User: The target is the cell shape-determining protein MreC from Cohnella rhizosphaerae: MAQVIASGSNPYDKTIKIDQGAHDGVKAGMAVVTVDGLVGLVSKVSEFTSTVMPITELDSAAPDTLQISATVSGKEQQVFGIVDYDKENGVMRMSKIDENANVAEGDTVVTSGMGGVLPKGLVIGKVLSNQVGDFGLTHTATIQPAAKFDHLYEVFVVMTPDPDKP

The starting binder is a nanobody: QVQLQESGGGLVQAGGSLRLSCAASGSTSGILAMGWYRQAPGKLRELVAAIRFDGKTIYADSVKGRFTISRDNAKNTVYLQMNSLKAEDTAVYYCNALARAGGFIFDYWGQGTQVTVSS

Where do they meet?

Model: Around a target loop bearing F135 and L137. With each chain numbered sequentially, not by an antibody scheme, binder residues A33, Y37, L47, A50, R52 and I58 surround target F135. The binder's CDR3 loop covers the target's charged K96, D98 and D134 and reaches its hydrophobic F80 and M114. None of these binders has been made or tested; all structures and binding effects are predictions.

User: Call the best design so far the reference. After R52N/I105Q/D107W, does the nanobody bind more or less avidly?

Model: Far less avidly, the prediction suggests. In the reference, R52 hydrogen-bonds to the backbone of target F135, I105 rests against target K96, D98 and T138, and D107 forms a salt bridge with that lysine. The variant has no reliable pose, so the damage cannot be traced to any one mutation.

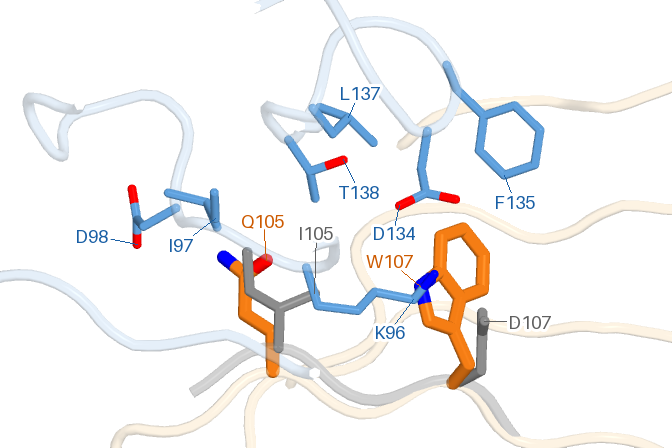
I105Q/D107W overlaid on the reference pose near target K96, D98 and D134, with old side chains gray, new ones orange and target residues blue. Here and below, any dashes link polar atoms that lie close in one sampled model; a bond that most other predictions lack is treated as absent in the text.

User: Imagine a variant differing from the reference only by R52D/R100L. How does its affinity compare?

Model: Its predicted affinity is much lower. Leucine cannot keep binder R100's salt bridge with target D98, and a short aspartate is unlikely to reach the target's F135 backbone as R52 does. This is inference, since the variant's placement is uncertain.

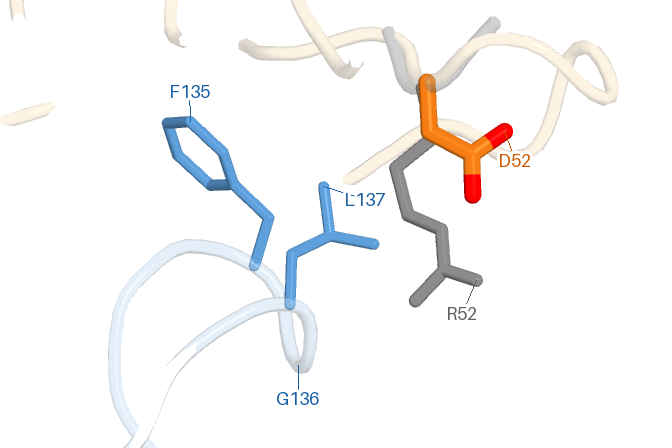
R52D overlaid on the reference pose beside target F135, G136 and L137.

User: Does the binder attach better after R52T/R100Y/D107W?

Model: No, it is predicted to attach far less well, and finds no convincing pose. Aromatic rings offer surface for packing, but lack the charges that pair binder R100 and D107 with target D98 and K96. Threonine also lacks R52's reach.

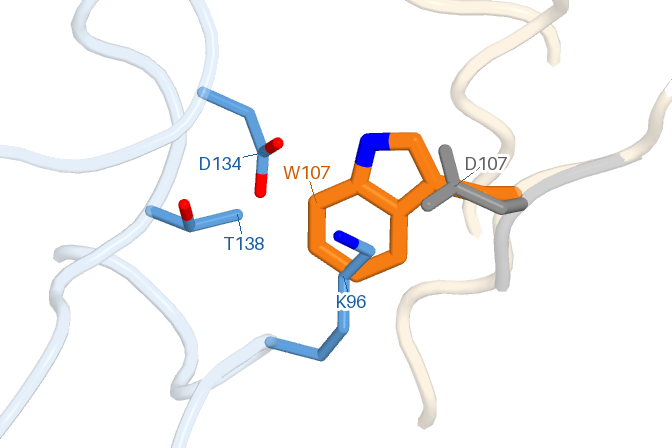
D107W overlaid on the reference pose near target K96, D134 and T138.

User: Does L98A/R100G/F104A help or hurt?

Model: It hurts predicted binding badly. Binder L98 lies against target K96, D134 and L137, and binder F104 against target F80 and M114. Trimming both while removing R100's charge probably leaves CDR3 little to grip with, though the new contacts are unresolved.

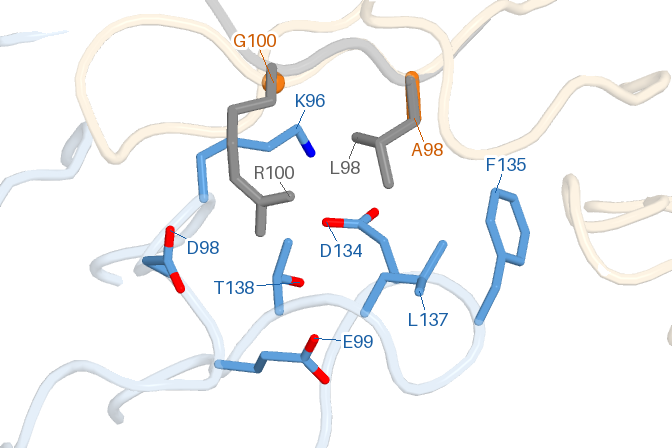
L98A/R100G overlaid on the reference pose near target K96, D98 and L137.

User: Does M34F/F104M improve recognition of the target?

Model: Yes, predicted recognition improves, and this variant becomes the reference. Binder M104 meets target F80 and M114 as the phenylalanine does, and its flexible chain may fit them more comfortably. Binder position 34 makes no consistent target contact either way, but could influence nearby loops; binder F53 now leans on target L137. Either mutation could be responsible.

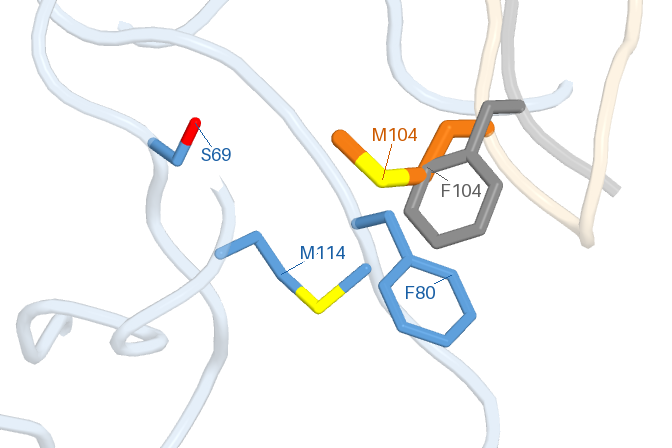
F104M beside target S69, F80 and M114.

User: After F53Y/I58V/D107Y, is binding more or less avid?

Model: Less avid, as modelled. Binder Y53 still meets target L137, but the shorter V58 loses target F135. Binder Y107 trades the salt bridge with target K96 for a hydrogen bond to target D134, lying against both. Meanwhile binder L98 leaves its former partners for target F135, and binder R100 gains a salt bridge with target E99. The gains apparently do not cover the losses.

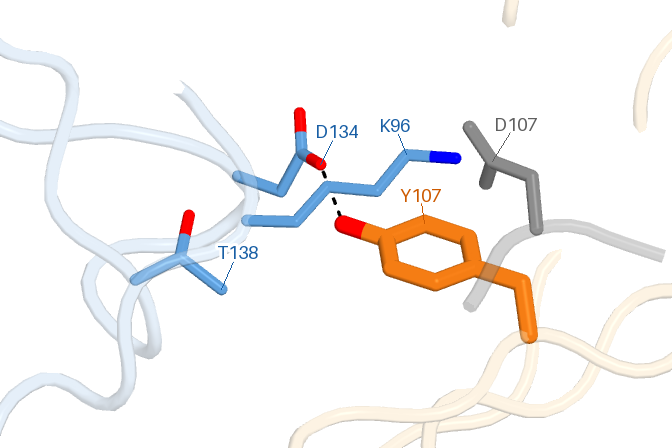
D107Y beside target K96, D134 and T138.

User: Suppose the reference takes on R100Y/I105E/D107Q. How does affinity compare?

Model: It is expected to be far lower, with no dependable pose. The charges behind both salt bridges disappear, and binder E105 would put an acid near target D98, where repulsion may outweigh any attraction to target K96.

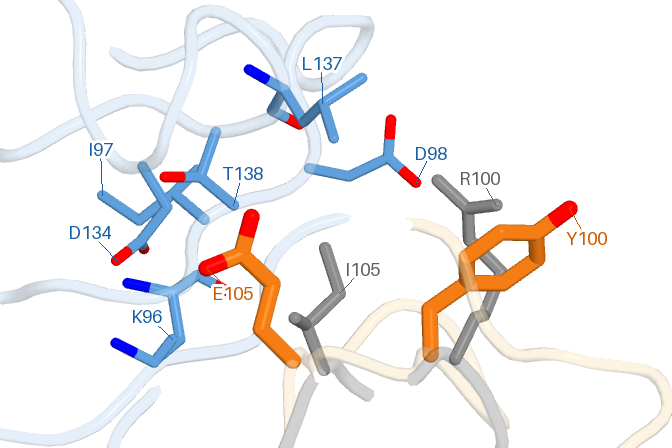
R100Y/I105E overlaid on the reference pose near target K96, D98 and T138.

User: With L32V/I105M, does the binder attach better than before?

Model: No, predicted attachment is about the same, so the reference stays. Binder M105 keeps the isoleucine's contacts with target K96, D98 and T138, suggesting that another nonpolar chain can serve. Binder V32 settles onto target L137, which L32 only grazes, while binder F53 lets go of it. Binder L98 gains target F135 but loses target K96 and D134. These exchanges may cancel.

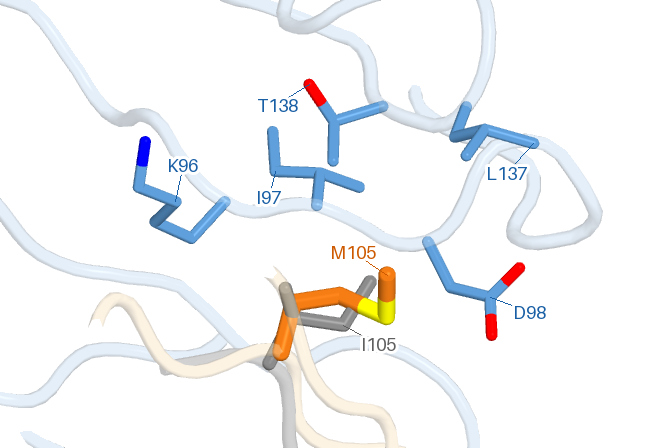
I105M beside target K96, D98 and T138.

User: Does R52K/L98D/R100M help or hurt?

Model: It hurts greatly in the prediction, leaving no trustworthy pose. The binder's new aspartate would replace nonpolar packing with a negative charge near target D134. Methionine cannot form R100's salt bridge, and lysine keeps R52's charge without its hydrogen-bonding geometry.

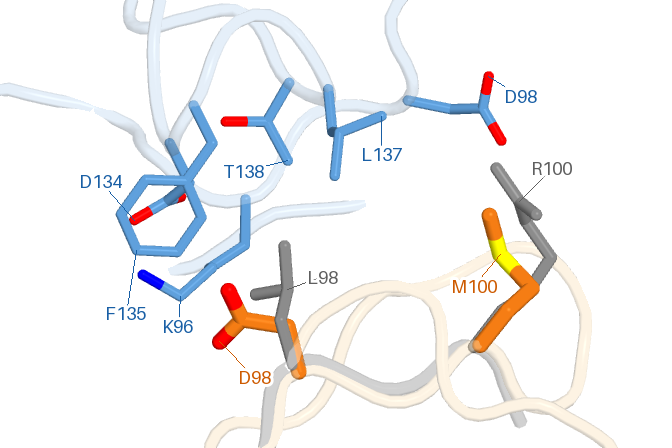
L98D/R100M overlaid on the reference pose near target D98, D134 and L137.

User: Does F53T/L98S confer better recognition?

Model: No, computed recognition worsens sharply. Binder F53 and L98 both touch target L137 in the reference, and small polar side chains would probably cover that leucine poorly. The variant cannot be placed with confidence, even though every charged residue is retained.

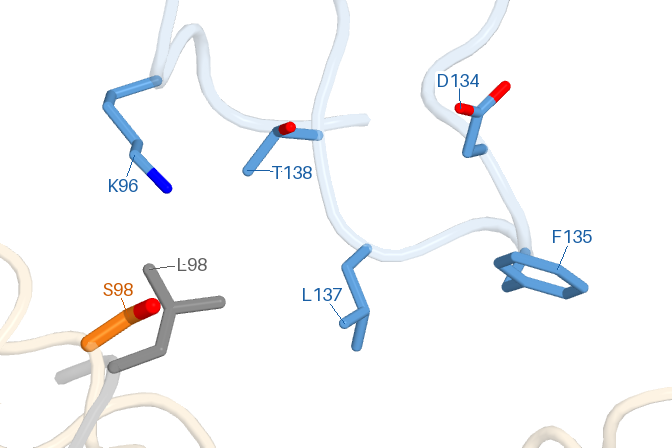
L98S with target K96, D134, F135 and L137.

User: After I58Y/R100M/I105L, does it bind more or less avidly?

Model: Much less avidly, by prediction. Binder R100's pairing with target D98 is removed, tyrosine may crowd target F135 where I58 fits, and leucine changes the branching against target K96 and T138. Without a settled pose, these remain possible causes only.

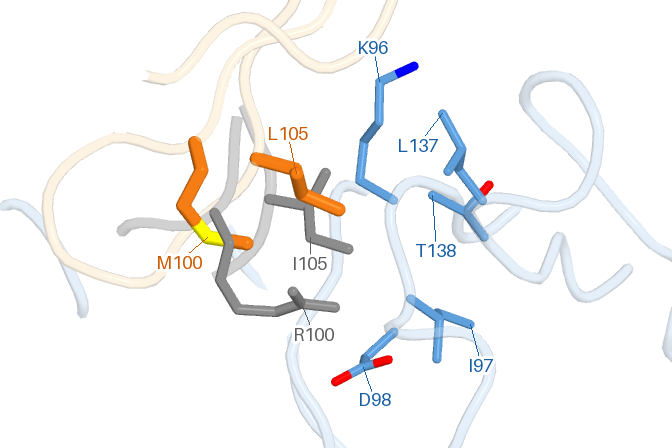
R100M/I105L with target K96, D98 and T138.

User: Picture the reference with only R52M/L98Y/D107E changed. Where does its affinity stand?

Model: Far below the reference's, as computed, and its pose is unclear. Methionine cannot supply R52's hydrogen bond to the target's F135 backbone, and tyrosine may be too bulky for L98's place beside target L137. Binder E107 preserves the charge facing target K96, though with a longer reach.

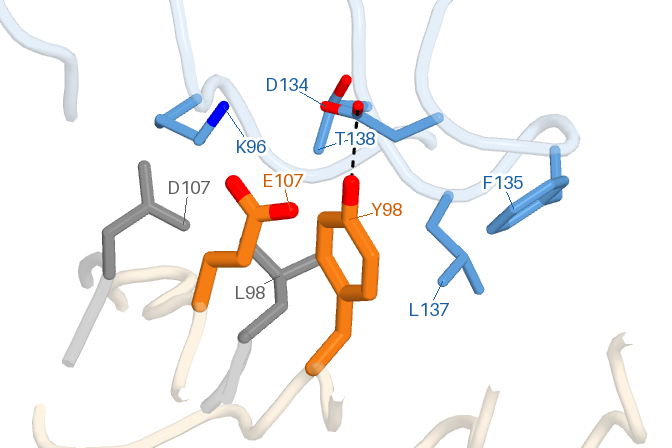
L98Y/D107E with target K96, D134 and L137.

User: Does R52T/R100N make it attach better?

Model: No, modelled attachment is far weaker. Binder T52 loses the hydrogen bond and packing with target F135 and only brushes target L137. Binder N100 has no lasting contact in place of the salt bridge, and binder I105 also slips off target D98. Short polar residues seem unable to span the gaps that the arginines cross, though each mutation's share is unknown.

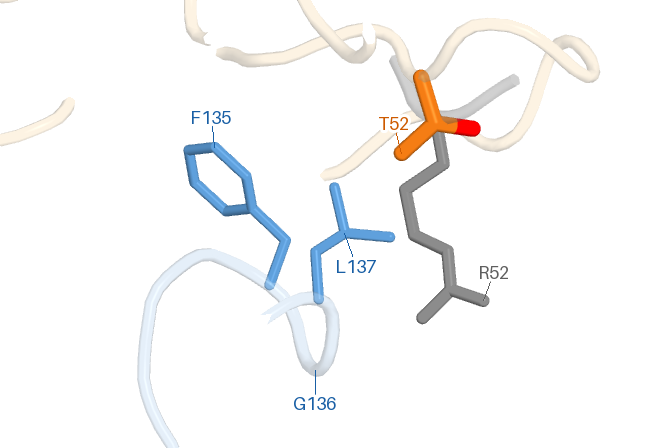
R52T beside target F135, G136 and L137.

User: Does A33G/N96D/G103K help or hurt?

Model: It helps predicted binding, making this variant the new reference. Where binder G103 only skims target F80, K103 lies against the ring and hydrogen-bonds to target Q77. Lysine suits such a spot, with a nonpolar stem and a polar tip. Binder G33 has less contact with target F135 than alanine does, and binder D96 now just reaches it. Binder L98 also adds target F135, and binder M104 adds target G81. The lysine is a plausible source of the gain, but no variant isolates it.

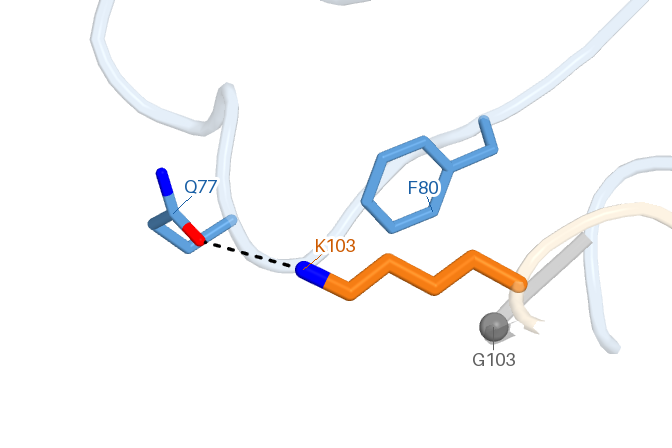
G103K beside target Q77 and F80.

User: Is recognition improved by F53L/D96E/L98V?

Model: No, it is predicted to be much worse. The longer binder E96 brings its negative charge close to target D134, binder L53 loses target L137, and binder V98 loses target K96. Repulsion and thinner packing probably outweigh the new contacts, from binder L32 to target L137 and from binder R52 to the target's E99 and G136 backbone.

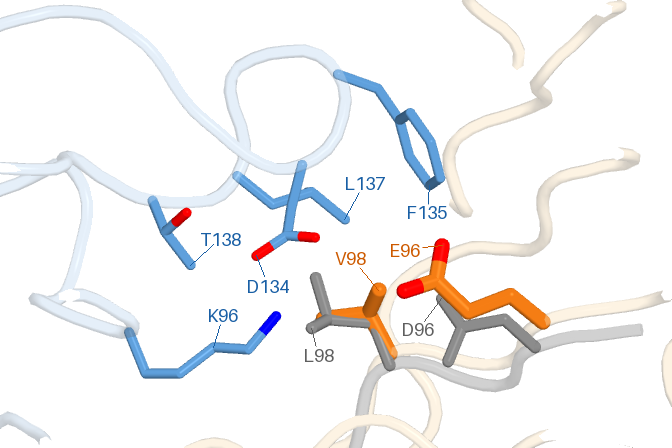
D96E/L98V beside target K96, D134, F135 and L137.

User: Is binding more or less avid after R52T/I58A/L98R?

Model: Far less avid, the prediction indicates, with no clear placement. Shortening binder R52 and I58 would remove support from both the backbone and the ring of target F135. Arginine in place of L98 would also put a large positive group near target K96, despite a possible partner in target D134.

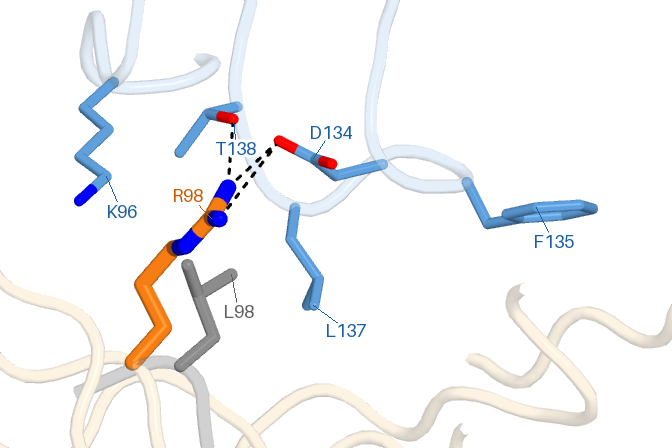
L98R with target K96, D134, F135 and L137.

User: Consider a variant differing only by L98H/R100H/D107N. How does its affinity compare?

Model: Its computed affinity is far lower than the reference's. Mostly uncharged histidine and neutral asparagine are unlikely to sustain the salt bridges to target D98 and K96, and binder H98 puts a polar ring where leucine meets target F135 and L137. No firm pose confirms this reading.

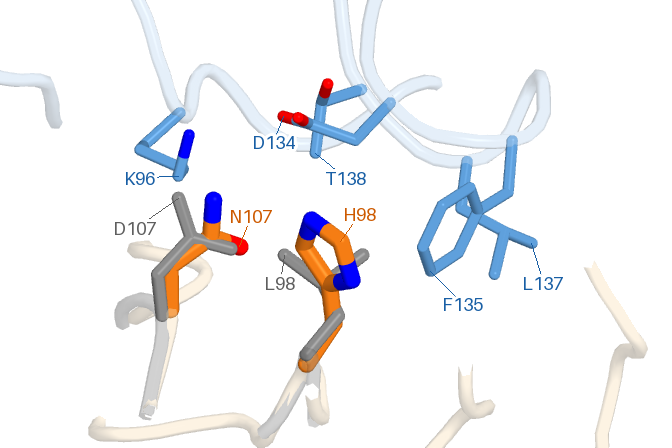
L98H/D107N overlaid on the reference pose near target K96, D134 and L137.

User: Which design is best overall?

Model: The one carrying M34F/F104M and A33G/N96D/G103K: QVQLQESGGGLVQAGGSLRLSCAASGSTSGILGFGWYRQAPGKLRELVAAIRFDGKTIYADSVKGRFTISRDNAKNTVYLQMNSLKAEDTAVYYCDALARAGKMIFDYWGQGTQVTVSS

It is predicted to bind far better than the starting nanobody, with moderate confidence in its modelled interface.

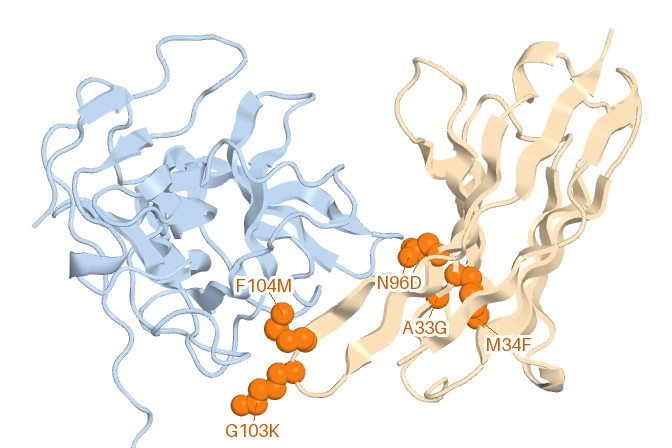
The final complex, with the target pale blue, the binder pale orange and side chains that differ from the start as orange spheres.

User: What does this target want from a binder?

Model: The predictions favor a hydrophobic cradle for target F135, built from binder Y37, A50, I58 and L98, with binder R52 hydrogen-bonding to its backbone. Binder R52, F53 and L98 also cover target L137. Alongside, they favor complementary charges, binder R100 for target D98 and binder D107 for target K96, with a nonpolar chain at binder position 105, either isoleucine or apparently methionine. Around target F80, the preferred design has a flexible hydrophobe, M104, and a long chain with a polar tip, K103, that reaches target Q77.

They disfavor replacing binder R52, L98, R100 or D107: every variant that does so has weaker predicted binding, although each carries several mutations, so no single position is proven essential. They also argue against thinning the packing around target F135 and L137, trading salt bridges for aromatic bulk, or pushing further negative charge close to target D134.